Q: The target is tropinone reductase 1: MERVSSIFHGKLNILVNNAGTAIFKQVEDHTAEDFSFVMATNFESAFHLSQLAHPLLKASGGGTIIFISSIAGSVAGPLLSVYAATKGAMNQVTKNLACEWAKDKIRVVSVAPGLIKTLLSENAKAKNEKELHDGVISRTPLRRLGGPEEISSIVTFLCMPAASYITGQTIHVDGGLTANGFF

The starting nanobody, numbered sequentially, is: QVQLVESGGGLVQAGGSLRLSCAVSGRTSSSDDMGWFRQAPGKEREFVATIDPSIGLILYADSVKGRFTISRDTAKNMVFLQMNSLKIEDTALYYCAVSSAGTVIIFRGGELYDYWGQGTQVTVSS

Here is the predicted structure of the unmutated complex.
Amino acid sequence: MERVSSIFHGKLNILVNNAGTAIFKQVEDHTAEDFSFVMATNFESAFHLSQLAHPLLKASGGGTIIFISSIAGSVAGPLLSVYAATKGAMNQVTKNLACEWAKDKIRVVSVAPGLIKTLLSENAKAKNEKELHDGVISRTPLRRLGGPEEISSIVTFLCMPAASYITGQTIHVDGGLTANGFF
Amino acid sequence: QVQLVESGGGLVQAGGSLRLSCAVSGRTSSSDDMGWFRQAPGKEREFVATIDPSIGLILYADSVKGRFTISRDTAKNMVFLQMNSLKIEDTALYYCAVSSAGTVIIFRGGELYDYWGQGTQVTVSS
């Protein structure tokens, strides 16, 4: 069990934006409906929730906003163009909100997972899952998929006072995948 | 439409245990965030616990850490709250809540959760 605490009278003042969906298609096959749906679900909802959270966080004396992004927002992957755009937008908005809301004692951080053993990888099972896993693992310095606890641990840490100087960053939790050019 | 039905409340002596259940029906995602909140008479609704299975995030209010455990059965679309070592100040109406955006939101009264149950009463006597 992870312990998370707030310096504001023992209350937690955290927003974690973890909404996300993907539609896997070549660029030329995406419809306008795909684009609208994925953009609304992944980016616009998180942006709107952050707007709604701002006065609440401010009134609580500050807090932390976490965006759950993806390595897809930093590097290219096949079939992910619209999804990747939403995650890139999250990474940029993280910087903007962190700068604008620092005066209100609000930290804003993105966490960008690599390939994690989760429901999302299950959705890709019927489409060459073994080939995808092997390709990702072969380029990953730690030579494995991540576990969900490896994401929740960093999210929990970012909400603690020990993380008080961390804001405006995208932290990749990907076993080194996005650090690897051509090893 | 998403519907939440809590059960398992009741009268219990201080030091005792209860297990609350919340059955969720309608359209939900297995990655949706679920939480427990409570409201004592004359007080504002407050956060108790939340679980986000997609990233494995489990959080508790300081007042219940070490005594309460949240868990989820995604196959049965249920969320539970095991309450041990109950105290008189745990007396409240306990609500289950879901965020349809898949977002973990931890504020005093759950201001950004979309769907709420009707609540189940927990009364702790001395």

A: Every structure and outcome here is computed; none comes from a binding measurement.

Q: In the binder's CDR3, T103 rests on target L15 and L49, while I106 contacts target L12 and pairs backbones with I14. Is T103V+I106V predicted to harm or help?

A: Roughly neutral, so it is not kept. The pose shifts, but both backbone pairing and the leucine contacts at 103 survive, suggesting these modest swaps fit.

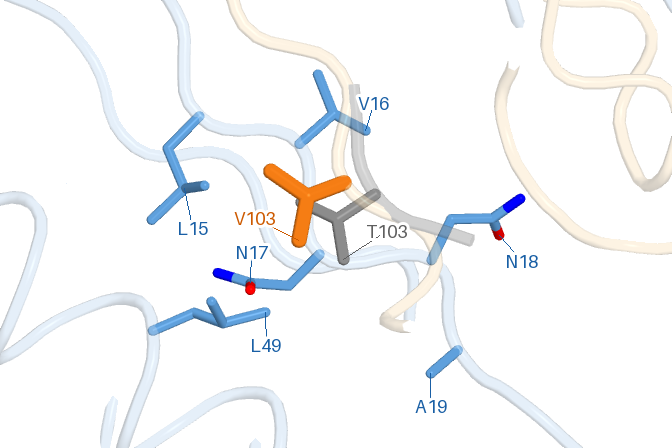
T103V near target L15 and L49, with the old side chain gray, the new orange and target residues blue. Dashes in these pictures mark polar contacts in a single prediction; the text follows the consensus of the predictions, so the two can differ.

Q: Binder S30 in CDR1 has no steady contact; S54 in CDR2 hydrogen-bonds to target N18. Is S30K+S54G a stronger predicted binder?

A: No, about the same, and it is set aside. K30 grazes target E122, and the bond to N18 goes, so it may be dispensable.

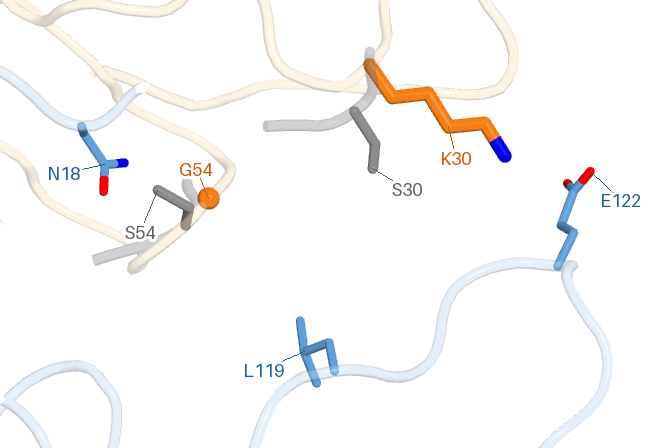
S30K+S54G with target N18, L119 and E122.

Q: Binder I55 contacts target I151 and bonds through its backbone to S152; V104 lies against target V16, pairing backbones. Is I55P+V104A a predicted gain or loss?

A: A large loss, with no reliable pose. Proline may distort CDR2, and alanine offers V16 less surface.

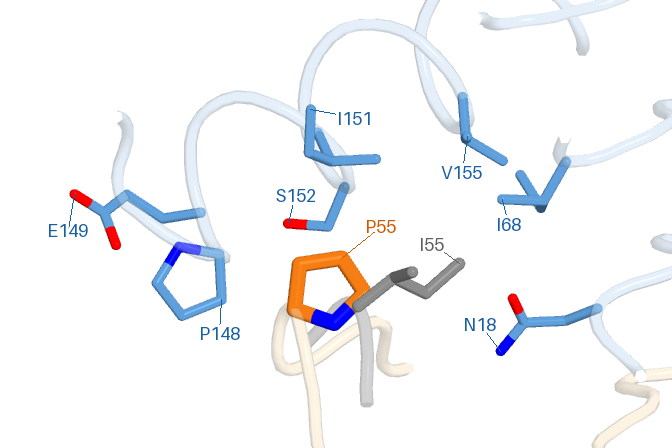
I55P, overlaid on the earlier pose, near target I151 and S152.

Q: Binder G102 skims target N18 and A19. With I55 again leaving its contact with target I151, is I55V+G102L bad news in the predictions?

A: Yes, and the placement becomes uncertain. Valine may reach too little, or leucine may crowd the target loop.

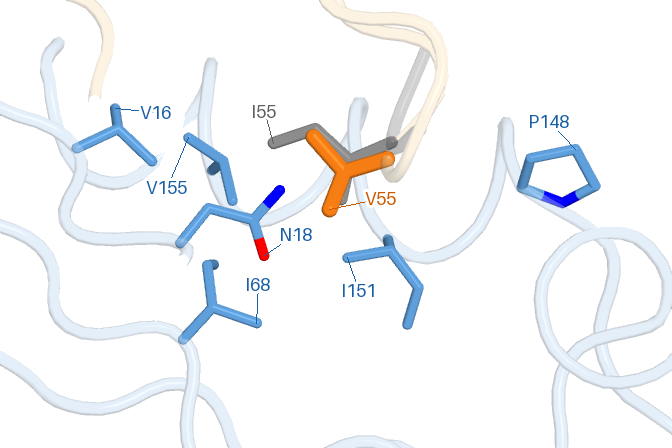
I55V near target I68 and I151.

Q: Binder L57 touches target V155, and I106 target L12 and I14. Is L57Q+I106F expected to harm or help?

A: It harms greatly, leaving no dependable pose. A polar amide on a greasy patch or a bulky ring beside the paired backbones could be responsible.

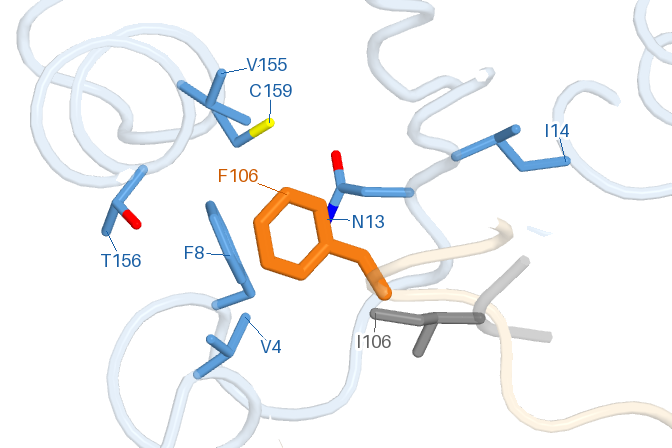
I106F near target F8, I14 and V155.

Q: Binder I55 sits on target I151, while L59 brushes target V4, L12 and I14. Is I55L+L59M predicted to bind more strongly?

A: No, about as well, so the start stays. L55 moves to target N18 and I68, and M59 settles on L12 and I14. Similar hydrophobic side chains seem tolerated.

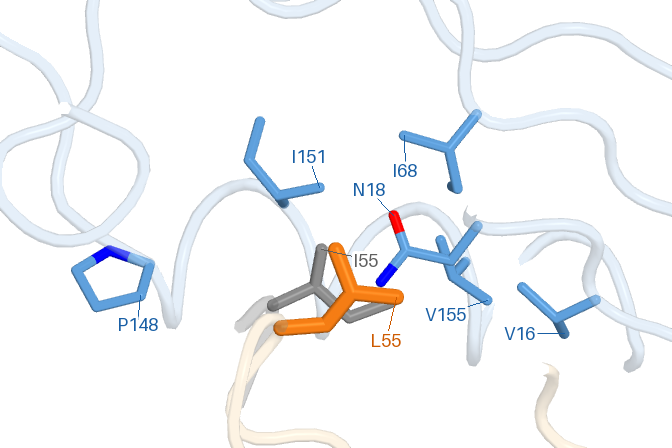
I55L near target N18, I68 and I151.

Q: Binder D52 hydrogen-bonds to target N18, and L112 lies on target L52 and A53. Is D52S+L112V a computed gain or loss?

A: A loss, without a trustworthy pose. Both side chains shorten and may fall short of their partners.

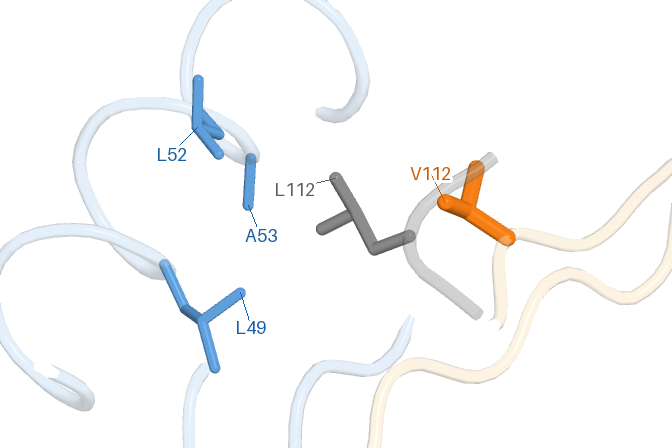
L112V, overlaid on the earlier pose, near target L49, L52 and A53.

Q: Is L59N+V104G bad news in the modelling, given binder L59's light touch on target L12 and I14, and V104's hold on V16?

A: Yes, very bad, with no clear pose. Glycine may loosen the paired strand, and asparagine probably suits hydrophobic neighbors poorly.

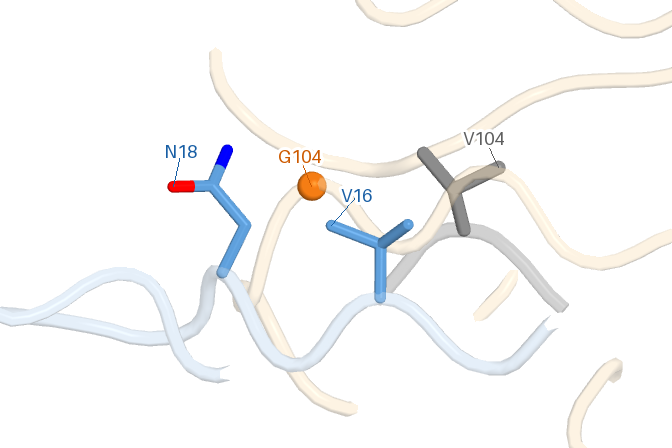
V104G, overlaid on the earlier pose, near target V16 and N18.

Q: At those same contacts, is L59K+V104F predicted to harm or help?

A: It harms greatly, and the pose is again unresolved. Position 104 may need a medium-sized side chain, though a charge at 59 could also explain it.

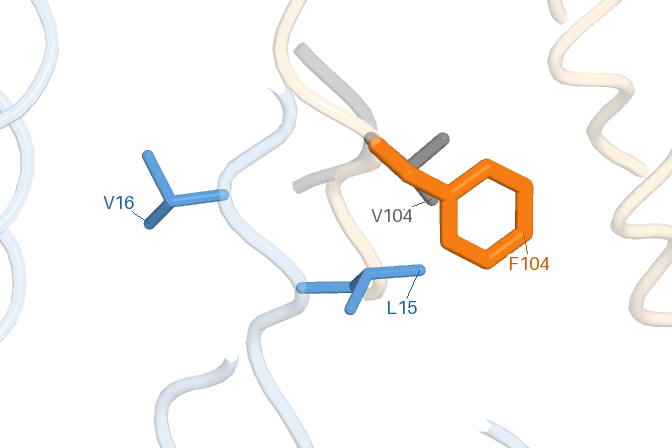
V104F near target L15 and V16.

Q: Binder D52 bonds to target N18, and G56 just reaches target P148 and S152. Is D52Q+G56A a stronger predicted binder?

A: Yes, and it becomes the best design so far. In a shifted pose, Q52 only grazes N18, while A56 nestles against P148 and makes a backbone hydrogen bond to S152. The added methyl may fill a gap, but neither mutation is tested alone.

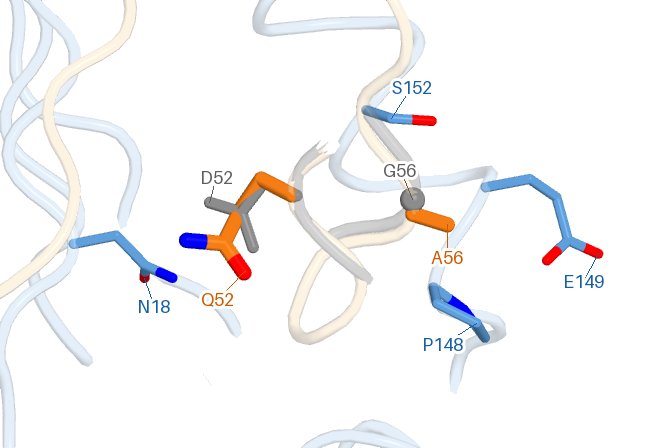
D52Q+G56A with target N18, P148 and S152.

Q: On that new base, binder S54 bonds to target N18 and G102 brushes target A19. Is S54G+G102T a predicted gain or loss?

A: A loss. T102 bonds to A19's backbone, but the N18 bond goes and binder F107 leaves target A53. Since the earlier S54G mutant held level, added bulk at 102 is the likelier cause.

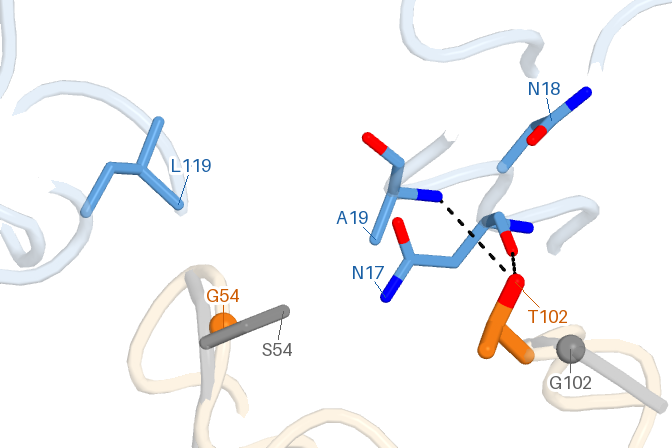
S54G+G102T with target N18, A19 and L119.

Q: Binder V104 now lightly touches target L15 and V16, and E111 rests on target L56. Is V104T+E111L bad news in the predictions?

A: Yes. T104 pairs with V16 and L111 keeps L56, but the pose shifts. Binder F107 trades target A53 and L57 for L12, and binder L112 loses A53. That weaker grip on the helix may be the cost.

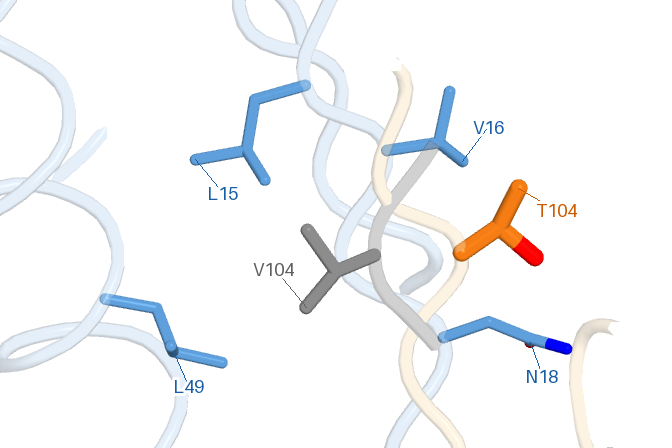
V104T near target L15 and V16.

Q: Binder I55 contacts target I68 and I151; R108 skims target K11, N13 and S60. Is I55F+R108S expected to harm or help?

A: It harms. F55 adds target N18 and S108 loses S60, while binder A56 loses its S152 bond and L112 leaves A53. The ring may push the binder out of position.

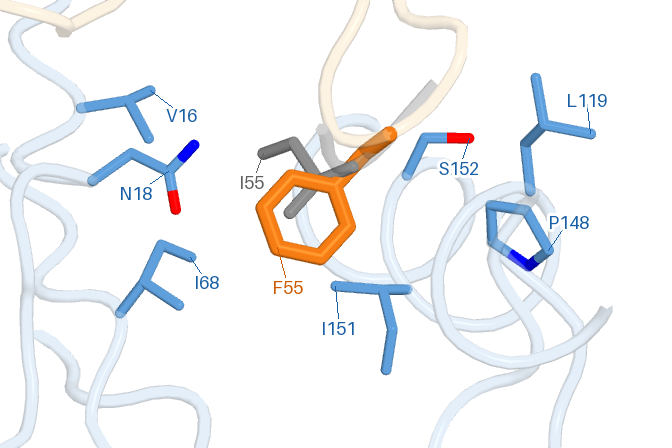
I55F near target N18, I68 and I151.

Q: Binder A56 meets target P148 and S152, and T103 now only grazes target V16, N17 and N18. Is A56Y+T103M a stronger predicted binder?

A: No, weaker. Y56 keeps its contacts and M103 reaches target L15 and L49, but binder I55 slips off I151, and F107 off A53 and L57. The extra bulk probably displaces both loops.

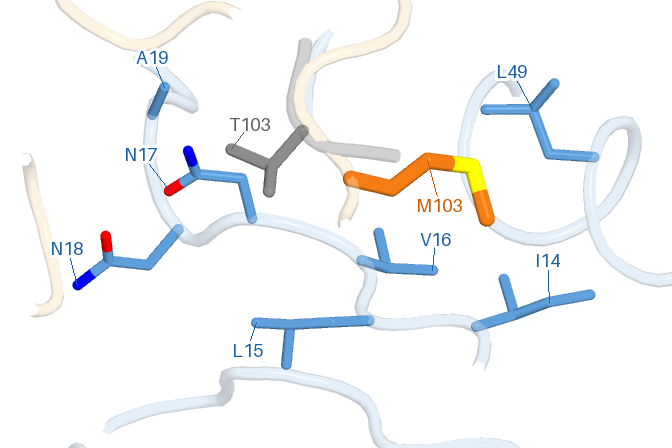
T103M near target L15 and L49.

Q: With binder T103 beside target V16 to N18, and E111 on target L56, is T103L+E111Y a computed gain or loss?

A: A large loss, with no convincing pose. Position 103 may lack room, although replacing E111 also accompanies an earlier loss.

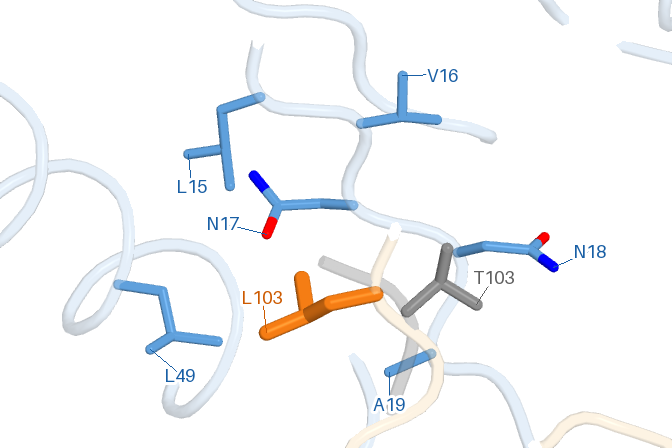
T103L near target L15, V16 and L49.

Q: Binder P53 has no steady contact, while F107 touches target N13, A53, L56 and L57. Is P53L+F107I bad news in the predictions?

A: No, good news, and it is kept. The pose shifts, I107 holds A53, L56 and L57, and binder I106 gains target L12. Isoleucine may fit the helix more compactly. L53 makes no steady contact, but could reshape CDR2, so the credit is uncertain.

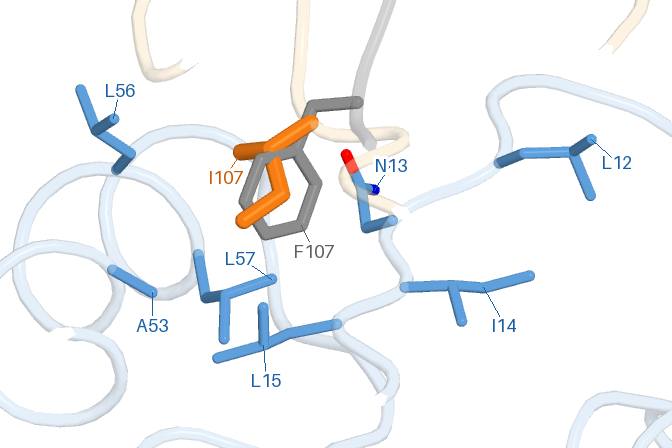
F107I near target A53, L56 and L57.

Q: Which design is best overall?

A: The one carrying D52Q+P53L+G56A+F107I. It is predicted to be far better than the start, with moderate confidence in its interface.

Its sequence is: QVQLVESGGGLVQAGGSLRLSCAVSGRTSSSDDMGWFRQAPGKEREFVATIQLSIALILYADSVKGRFTISRDTAKNMVFLQMNSLKIEDTALYYCAVSSAGTVIIIRGGELYDYWGQGTQVTVSS

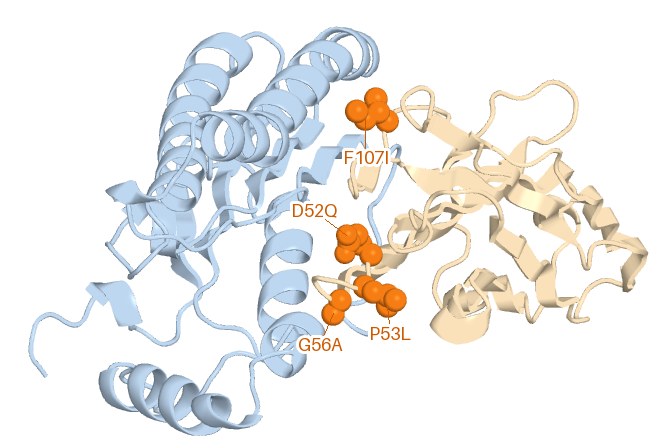
The final complex, with the target pale blue, the binder pale orange and the changed side chains as orange spheres.

Q: What does this target want from a binder?

A: The predictions favor a CDR3 that pairs backbones with the target strand, through V104 at target V16 and I106 at target I14. Around it go medium-sized side chains: threonine or valine at 103 near target L49, and hydrophobic I107 and L112 on the helix bearing target L52, A53, L56 and L57.

In CDR2 they favor isoleucine or leucine at 55 by target I68, a small alanine at 56 against P148 and S152, leucine at 57 on V155, and leucine or methionine at 59.

Because mutations come in pairs, the warnings are tentative. The predictions argue against replacing binder V104 or E111, enlarging G102 or T103, putting aromatic rings at 55, 56 or 106, and putting polar groups at 57 or 59. A new local contact seems a poor trade when it pulls CDR3 off the target helix.